# Mutating a minibinder against a Chloroflexota phosphatase

The surface this binder covers is a patch of helices and loops, with nonpolar side chains flanked by charged ones. It belongs to a dual specificity protein phosphatase family protein from Chloroflexota, which the 87-residue binder meets mainly with its second and third helices.

Target: MRNIQGVSPQSLSQITPRLYVGGQQRKHGLARLEARGIQAVVNLRGESDDAARGVAPEHYLWLPTTDDAPPMVAELARAATFIATQIAAGRGVYIHCAAGVGRAPTTAAAYLVSTGVSPAEAWATVRQGRPFIRPTPPQIEIVSSFAQYLAIEKE

Starting binder: QKKKKEKKKDKDKALALLNQLTKKLKRLAKKIKSGKYSREDIKELFRIEVELSDIAREYFRNSELFIEFRKLVRKFDKVLVRALKKQ

Here is the predicted structure of the unmutated complex.
């Protein structure tokens, strides 16, 4: 049974071989993901911290973001570095918010941009893995802003 | 014990640094808003935002200060985003 209309909080969408996006997992969900090799978590919920709830794994990044708002460019940079580091270590990464349709997909798209793809390609990849995402216009815009920053940094 | 005393000392230093970075952030954002800025100013604003956010998250994550600094950084992140659009 789904916990949110049209979207299950426990649903797990694979975006790339080691990158996953979804909603808030139930009590033992993060531990089950960890047992499957998904050992790192990025949590975008401003309203809930998995570490404060005692369910966060060792490799955990909390980037509290208001539900309809984009993460800040600096937070996307921190997330991209964290995700890249975890994947390079052979760990799967789970990026989540409440429903997994806005904040978490935005962060996944930003990570993909950091690997060298365009914002359009990043969003296409995320939608291929999780078709029902509904990022807000500011969330879409911030991924483009992050790409612009990375272009400046490269110079 | 010793861990608790070291954490309190580290928090005091972290707060002083956050206040210092906030002043730099405000000055730099004002410069960028004026229109007389370089790409290096954009990079510096970004660097300050990252550092401020990292320190606040590391030392104050369960505190009203974390909320305050996050709101502050978000306010100035809008300056960064607008400047990036003009590039």
């Amino acid at each position: 049974m789904r916990n949110i209309q049209g979207v299950s909080p426990q649903s797990l969408s694979q975006i790339t071989p080691r990158l996953y996006v979804g909603g808030q997992q139930r009590k033992h969900g993060l531990a089950r993901l960890e047992a499957r090799g998904i050992q790192a978590v990025v949590n975008l919920r401003g309203e809930s911290d998995d570490a404060a709830r005692g369910v966060a794994p060792e490799h955990y990044l909390w980037l509290p973001t208001t539900d309809d708002a984009p993460p800040m460019v600096a937070e996307l940079a921190r997330a991209a570095t964290f995700i890249a580091t975890q994947i390079a270590a052979g760990r799967g990464v789970y990026i989540h918010c409440a429903a997994g349709v806005g904040r978490a997909p935005t962060t996944a798209a930003a990570y993909l941009v950091s690997t060298g793809v365009s914002p359009a390609e990043a969003w296409a990849t995320v939608r291929q893995g999780r078709p029902f995402i509904r990022p807000t216009p500011p969330q879409i815009e911030i991924v483009s802003s992050f790409a612009q920053y990375l272009a400046i940094e490269k110079e | 014990q010793k861990k608790k005393k070291e954490k309190k000392k580290d928090k005091d230093k972290a707060l002083a640094l956050l206040n210092q970075l906030t002043k730099k952030l405000k000055r730099l954002a004002k410069k960028i808003k004026s229109g007389k800025y370089s790409r290096e100013d954009i990079k510096e604003l970004f660097r300050i935002e990252v550092e401020l956010s990292d320190i606040a998250r590391e030392y104050f994550r369960n505190s009203e200060l974390f909320i305050e600094f996050r709101k502050l950084v978000r306010k100035f992140d809008k300056v960064l985003v607008r400047a990036l659009k003009k590039q």

All structures and outcomes here come from computation, not measurement. Each design is built on the best design so far and compared with it. Mutations are always in the binder.

## E49N and L84F

Binder E49 in helix 2 grazes target A74, while L84 in helix 3 rests against target S145, Q148 and Y149. What do asparagine at 49 and phenylalanine at 84 do?

Prediction: The pair is expected to hurt and is dropped. F84 adds contact with target I152 and a backbone hydrogen bond to target Q148, but binder Q87 loses I152. The larger ring may crowd its neighbour.

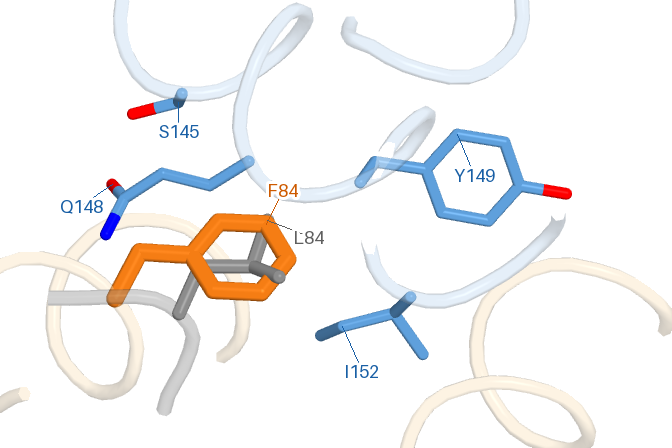
L84F beside target S145, Q148, Y149 and I152, with the old side chain gray, the new one orange and target residues blue. Here and below, any dashes link polar atoms that lie close in one sampled model; the text goes by what most predictions agree on, which may be fewer bonds.

## K33N and V73L

Binder K33 in helix 1 has no lasting target contact, and binder V73 in helix 3 touches target M72. What if they become asparagine and leucine?

Prediction: This design is predicted to bind more tightly and becomes the best so far. N33 stays off the target, while L73 still meets target M72. The longer leucine plausibly fits the methionine better, though neither mutation is tested alone.

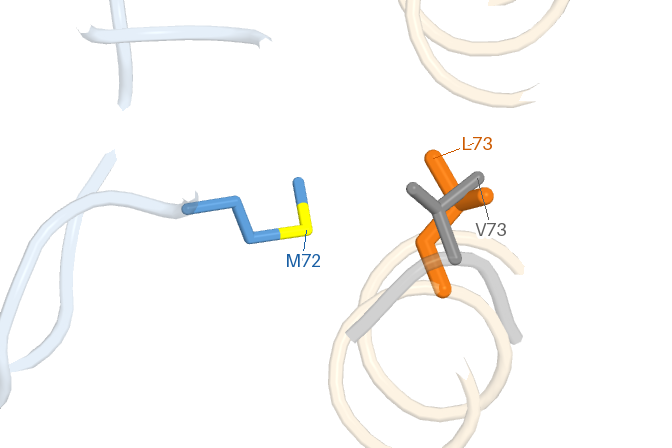
Binder V73L beside target M72.

## R61A and R70A

Binder loop residue R61 forms a salt bridge with target D49 and touches target W62. R70 in helix 3 hydrogen-bonds to the backbone of target P64 and pairs with target E75. How do two alanines fare?

Prediction: They are predicted to be harmless, but bring no gain and are not kept. A61 leaves the target and A70 only brushes target M72. Binder R57 gains a hydrogen bond to the backbone of target W62, which may compensate.

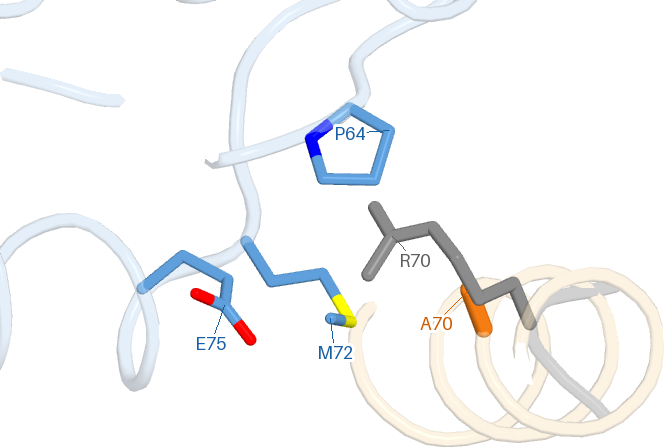
R70A with target P64, M72 and E75.

## R61H and K85F

Binder R61 contacts target D49 and W62, and K85, late in helix 3, lies against target E141. What follows from histidine and phenylalanine here?

Prediction: The design is predicted to bind far more weakly and is discarded. H61 retains only target W62, and F85 leaves target E141 to skim Q148. Since the D49 bridge was dispensable with alanine, losing the positive charge near E141 is the likelier cause.

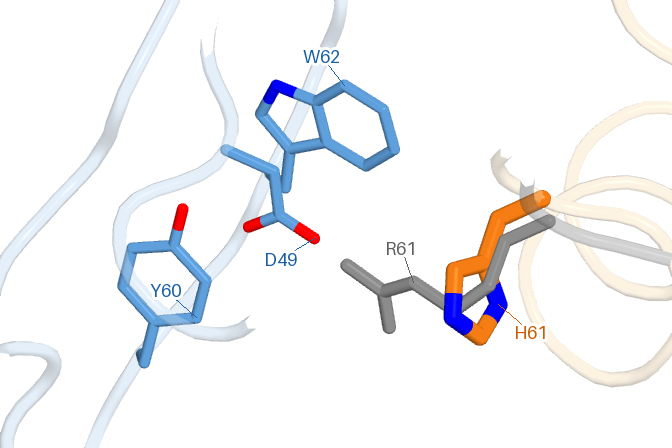
R61H with target D49, Y60 and W62.

## D54L and L80I

Binder D54 in helix 2 makes a salt bridge with target R78, and L80 in helix 3 sits against target V73. What happens with leucine at 54 and isoleucine at 80?

Prediction: This is expected to hurt badly and is not kept. L54 hardly reaches target R78, and I80 loses its contact. Binder F66 and Q87 also lose target P64 and I152, respectively. The lost charge, isoleucine's branching near the backbone, or both may shift how the helices sit.

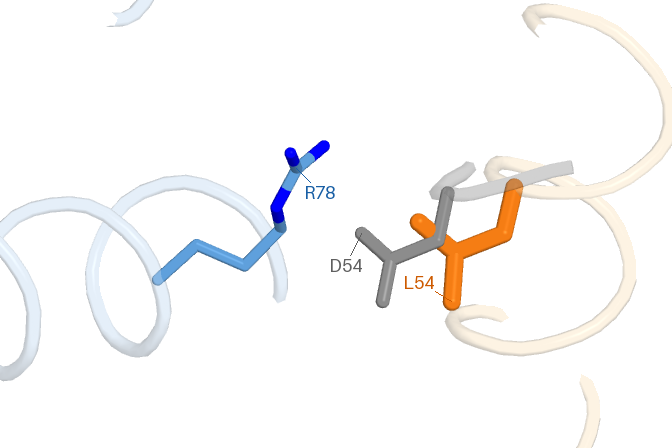
D54L beside target R78.

## L84N and K85Q

Binder L84 touches target S145, Q148 and Y149, and K85 touches target E141. What if both become amides, asparagine and glutamine?

Prediction: The pair is predicted to be very harmful and is dropped. The binder can no longer be placed reliably, so its contacts are unknown. Removing a nonpolar anchor and a neighbouring charge probably loosens this end of helix 3.

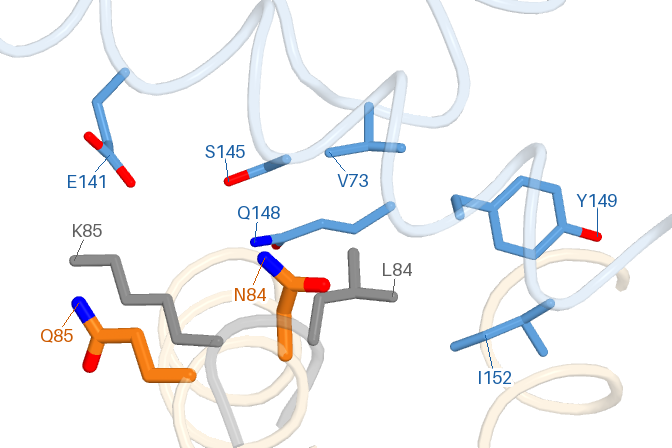
L84N and K85Q laid onto the earlier design's pose, near target E141, S145, Q148 and Y149.

## R39N and V81Y

Binder R39 in helix 2 touches target I152 and forms a salt bridge with target E155. V81 in helix 3 meets target S145. How do asparagine and tyrosine compare?

Prediction: The design is predicted to bind more weakly and is set aside. N39 keeps target I152 and hydrogen-bonds to E155. Y81 spreads over target E141, I142 and S145, hydrogen-bonding to E141. These gains do not explain the decline; the lost salt bridge or the ring's bulk might.

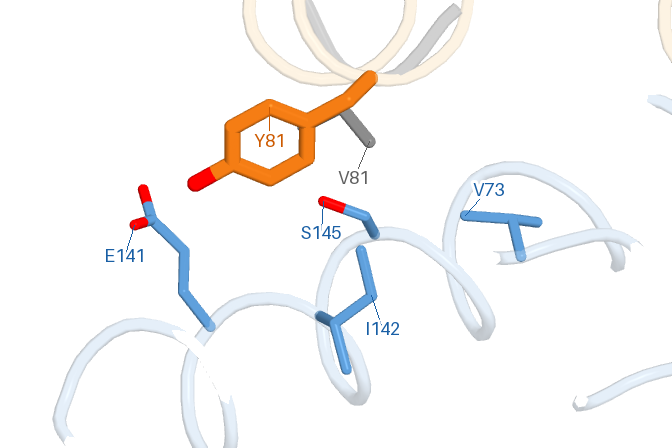
V81Y among target V73, E141, I142 and S145.

## R61K and D77N

Binder R61 contacts target D49 and W62. D77 in helix 3 touches target M72 and hydrogen-bonds to the backbone of target V73. Do lysine and asparagine change anything?

Prediction: They are expected to make little difference and are not carried forward. K61 loses steady contact, while N77 does what the aspartate did. A backbone hydrogen bond needs no charged partner, which may be why the amide serves.

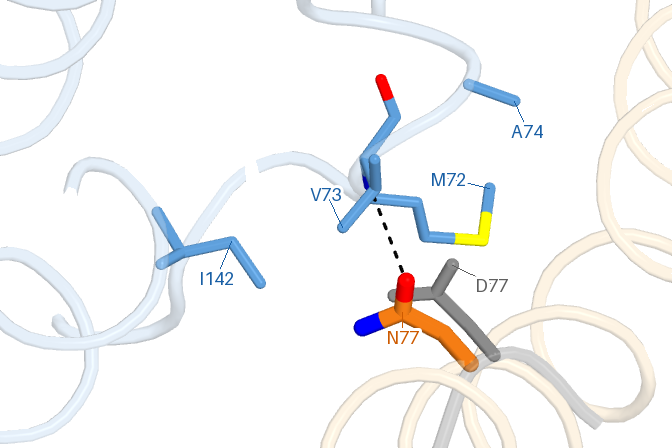
D77N with target M72, V73, A74 and I142.

## F46I and D77L

Binder F46 in helix 2 spans target V73, A74, A77 and Y149, while D77 meets target M72 and the V73 backbone. What do isoleucine at 46 and leucine at 77 do?

Prediction: The pair is predicted to be harmless, and the best design so far stands. I46 keeps only target Y149, and L77 keeps target M72 without the hydrogen bond. The contacts do not explain why these losses cost so little.

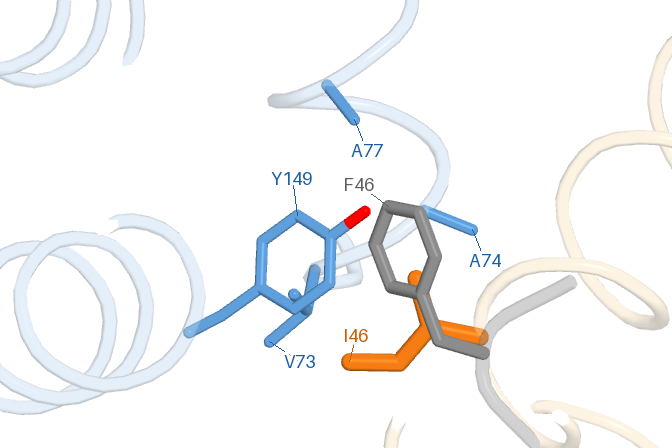
F46I with target V73, A74, A77 and Y149.

## L84F and K85R

Binder L84 lies on target S145, Q148 and Y149, and K85 on target E141. What if phenylalanine at 84 comes with arginine at 85?

Prediction: This is expected to hurt and is not kept. R85 forms a salt bridge with target E141, and F84 again reaches target I152 as binder Q87 loses it. Both designs with F84 decline, which points toward the ring.

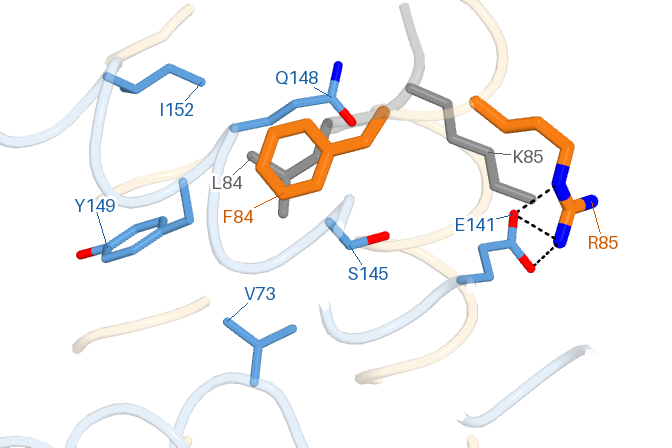
L84F and K85R near target E141, S145, Q148, Y149 and I152.

## I42L and V81N

Binder I42 in helix 2 touches target I152, and V81 touches target S145. How do leucine and asparagine fare in their places?

Prediction: They are predicted to be harmful and are dropped. L42 only grazes target I152, and N81 makes faint contact with target V73, I142 and S145. Looser packing at either position could be responsible.

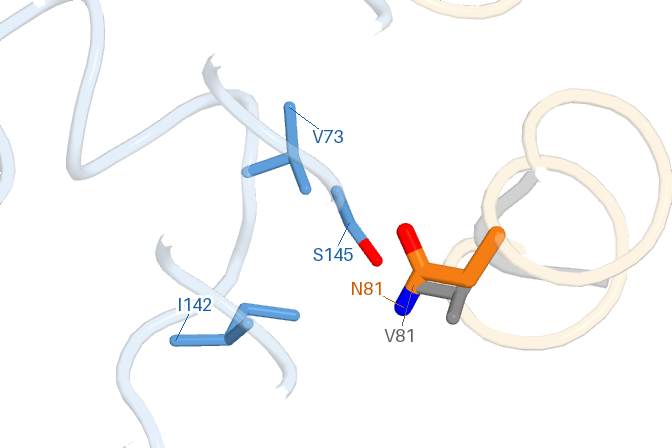
V81N with target V73, I142 and S145.

## D54E and R61E

Binder D54 pairs with target R78, and R61 pairs with target D49 while touching W62. What if both become glutamate?

Prediction: The change is predicted to be harmless, though it is not adopted. Neither glutamate holds a target contact, while binder V81 and Q87 pick up target E141 and Q148. Both salt bridges appear dispensable, casting more suspicion on L80I, or on leucine itself at 54, in that earlier pair.

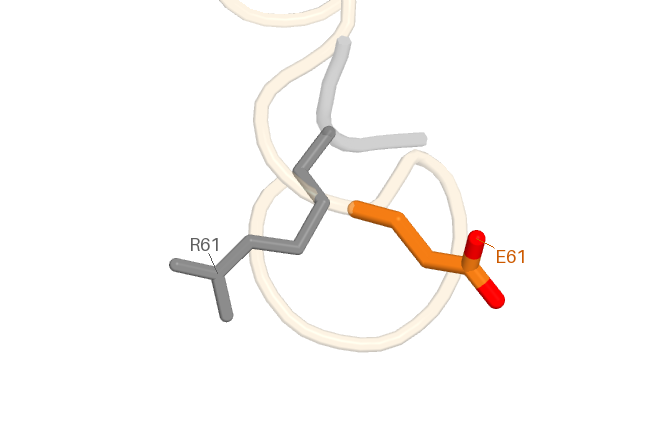
R61E with the old binder laid onto the new pose and no target residue near enough to draw.

## R47H and R70Y

Binder R47 in helix 2 has no stable target contact, while R70 engages target P64 and E75. What comes of histidine at 47 and tyrosine at 70?

Prediction: The pair is predicted to be helpful and is carried forward. Y70 lies against target P64 and M72, and H47 brushes target Y149 and E153. Binder S53 and R57 now bond with target E75, and R57 also with the target W62 backbone. An aromatic ring suits proline and methionine, so it may improve packing while its neighbours take over E75.

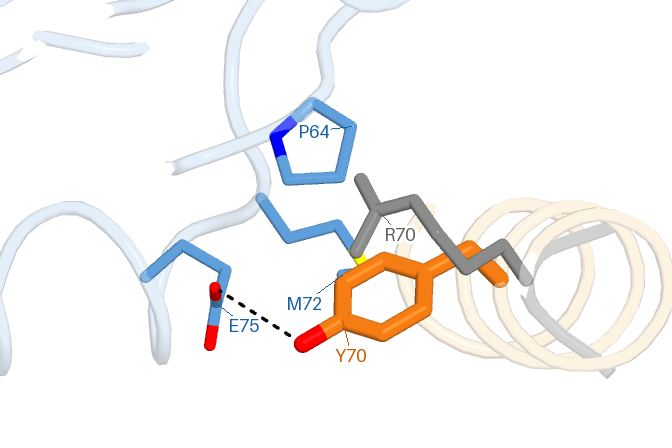
R70Y with target P64, M72 and E75.

## R39Y and L84K

Binder R39 contacts target I152 and E155, and L84 contacts target S145, Q148 and Y149. What happens with tyrosine at 39 and lysine at 84?

Prediction: The design is predicted to bind far more weakly and is discarded. No dependable binding arrangement emerges. As with L84N, a polar residue replaces the leucine, suggesting that this site needs a nonpolar one, although R39Y may contribute.

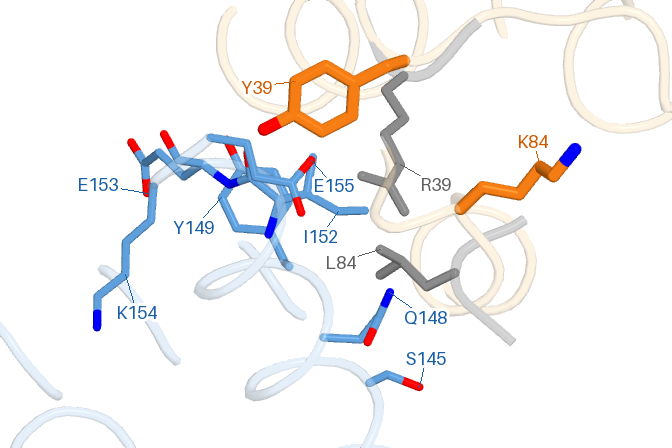
L84K and R39Y laid onto the earlier design's pose, near target S145, Q148, Y149, I152 and E155.

## F66P and L73I

In binder helix 3, F66 rests on target W62 and P64, and L73 on target M72. How do proline and isoleucine compare?

Prediction: They are expected to hurt greatly and are not kept. I73 still meets target M72, but P66 has no lasting contact, and binder Y70 loses target P64 and M72. Proline removes the aromatic ring and lacks a backbone amide hydrogen, so it may also distort this part of the helix.

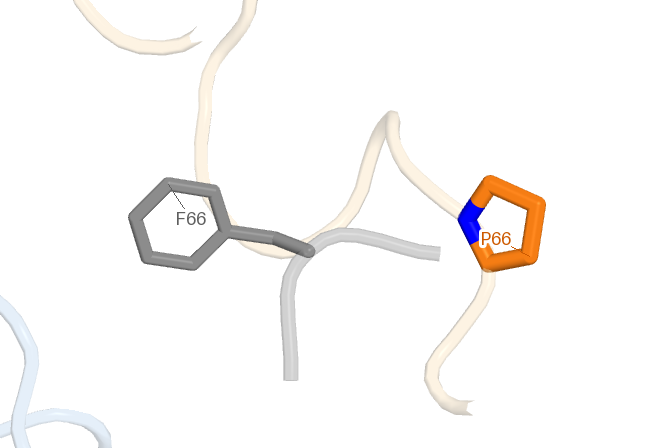
F66P with the old binder laid onto the new pose and no target residue within drawing range.

## V50G and K85R

Binder V50 in helix 2 lightly touches target A74 and R78, and K85 lies against target E141. What do glycine and arginine do here?

Prediction: This design is predicted to bind more tightly and becomes the best so far. The G50 backbone hydrogen-bonds to target R78, R85 forms a salt bridge with target E141, and binder R57 shifts its packing from target R78 to L63. Glycine may make room for R78, but either mutation could supply the gain.

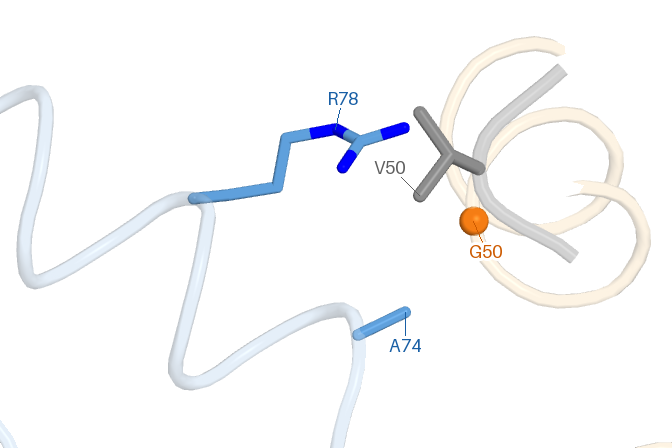
V50G with target A74 and R78.

## G50Q and S53F

In binder helix 2, the G50 backbone hydrogen-bonds to target R78, and S53 to target E75. What if they become glutamine and phenylalanine?

Prediction: The pair is predicted to be harmful and is dropped. Q50 hydrogen-bonds to target R78 and the A74 backbone, and F53 covers target P64, M72 and E75. However, E75 loses its hydrogen bonds with binder S53 and Y70 and lies near the like-charged binder D54. Covering a carboxylate while removing its partners may outweigh the added packing.

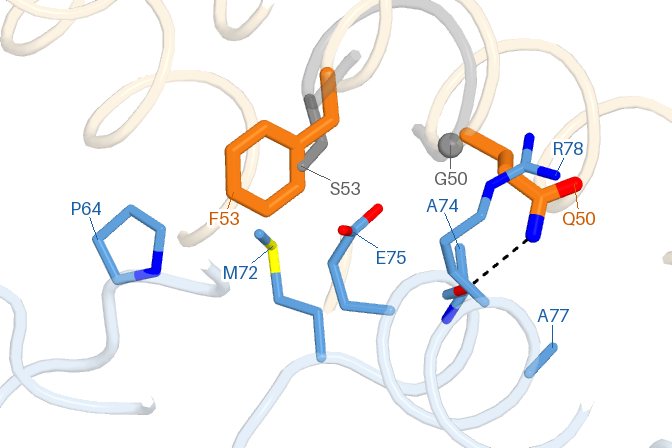
G50Q and S53F with target P64, M72, A74, E75 and R78.

## What does this target want from a binder?

The best design overall carries K33N, R47H, V50G, R70Y, V73L and K85R. It is predicted to bind far more tightly than the start, with a confidently modelled interface.

Final binder: QKKKKEKKKDKDKALALLNQLTKKLKRLAKKINSGKYSREDIKELFHIEGELSDIAREYFRNSELFIEFYKLLRKFDKVLVRALRKQ

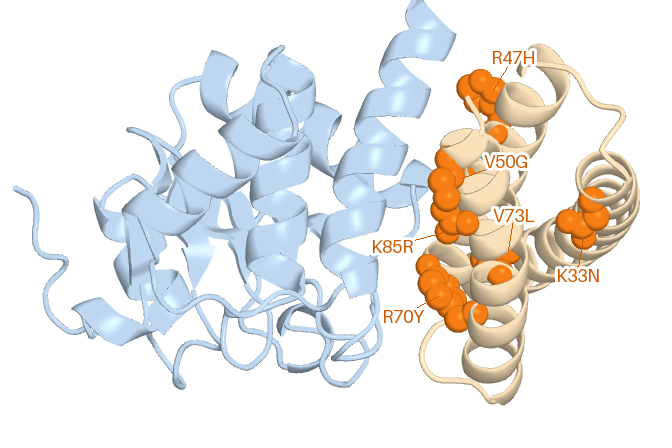
The final complex, with the target pale blue, the binder pale orange and side chains that differ from the start as orange spheres.

Because mutations come in pairs, preferences at single positions are inferences. The predictions favor a largely nonpolar stripe along binder helix 3: aromatic F66 and Y70 over target W62, P64 and M72, leucines at 73 and 80 against target M72 and V73, compact V81, and L84 against target S145, Q148 and Y149.

Around that stripe, they favor a positive residue at binder 85 for target E141, and binder R39 and I42 near target E155 and I152. Small residues at binder 50 and 53 seem to leave room for hydrogen bonds to target R78 and E75. Binder positions 46, 61 and 77 tolerate some change, as does 54 with glutamate.

The predictions disfavor polar or aromatic residues at binder 84, uncharged ones at 85, tyrosine or asparagine at 81, proline at 66, D54L with L80I, and added bulk at 50 and 53 together.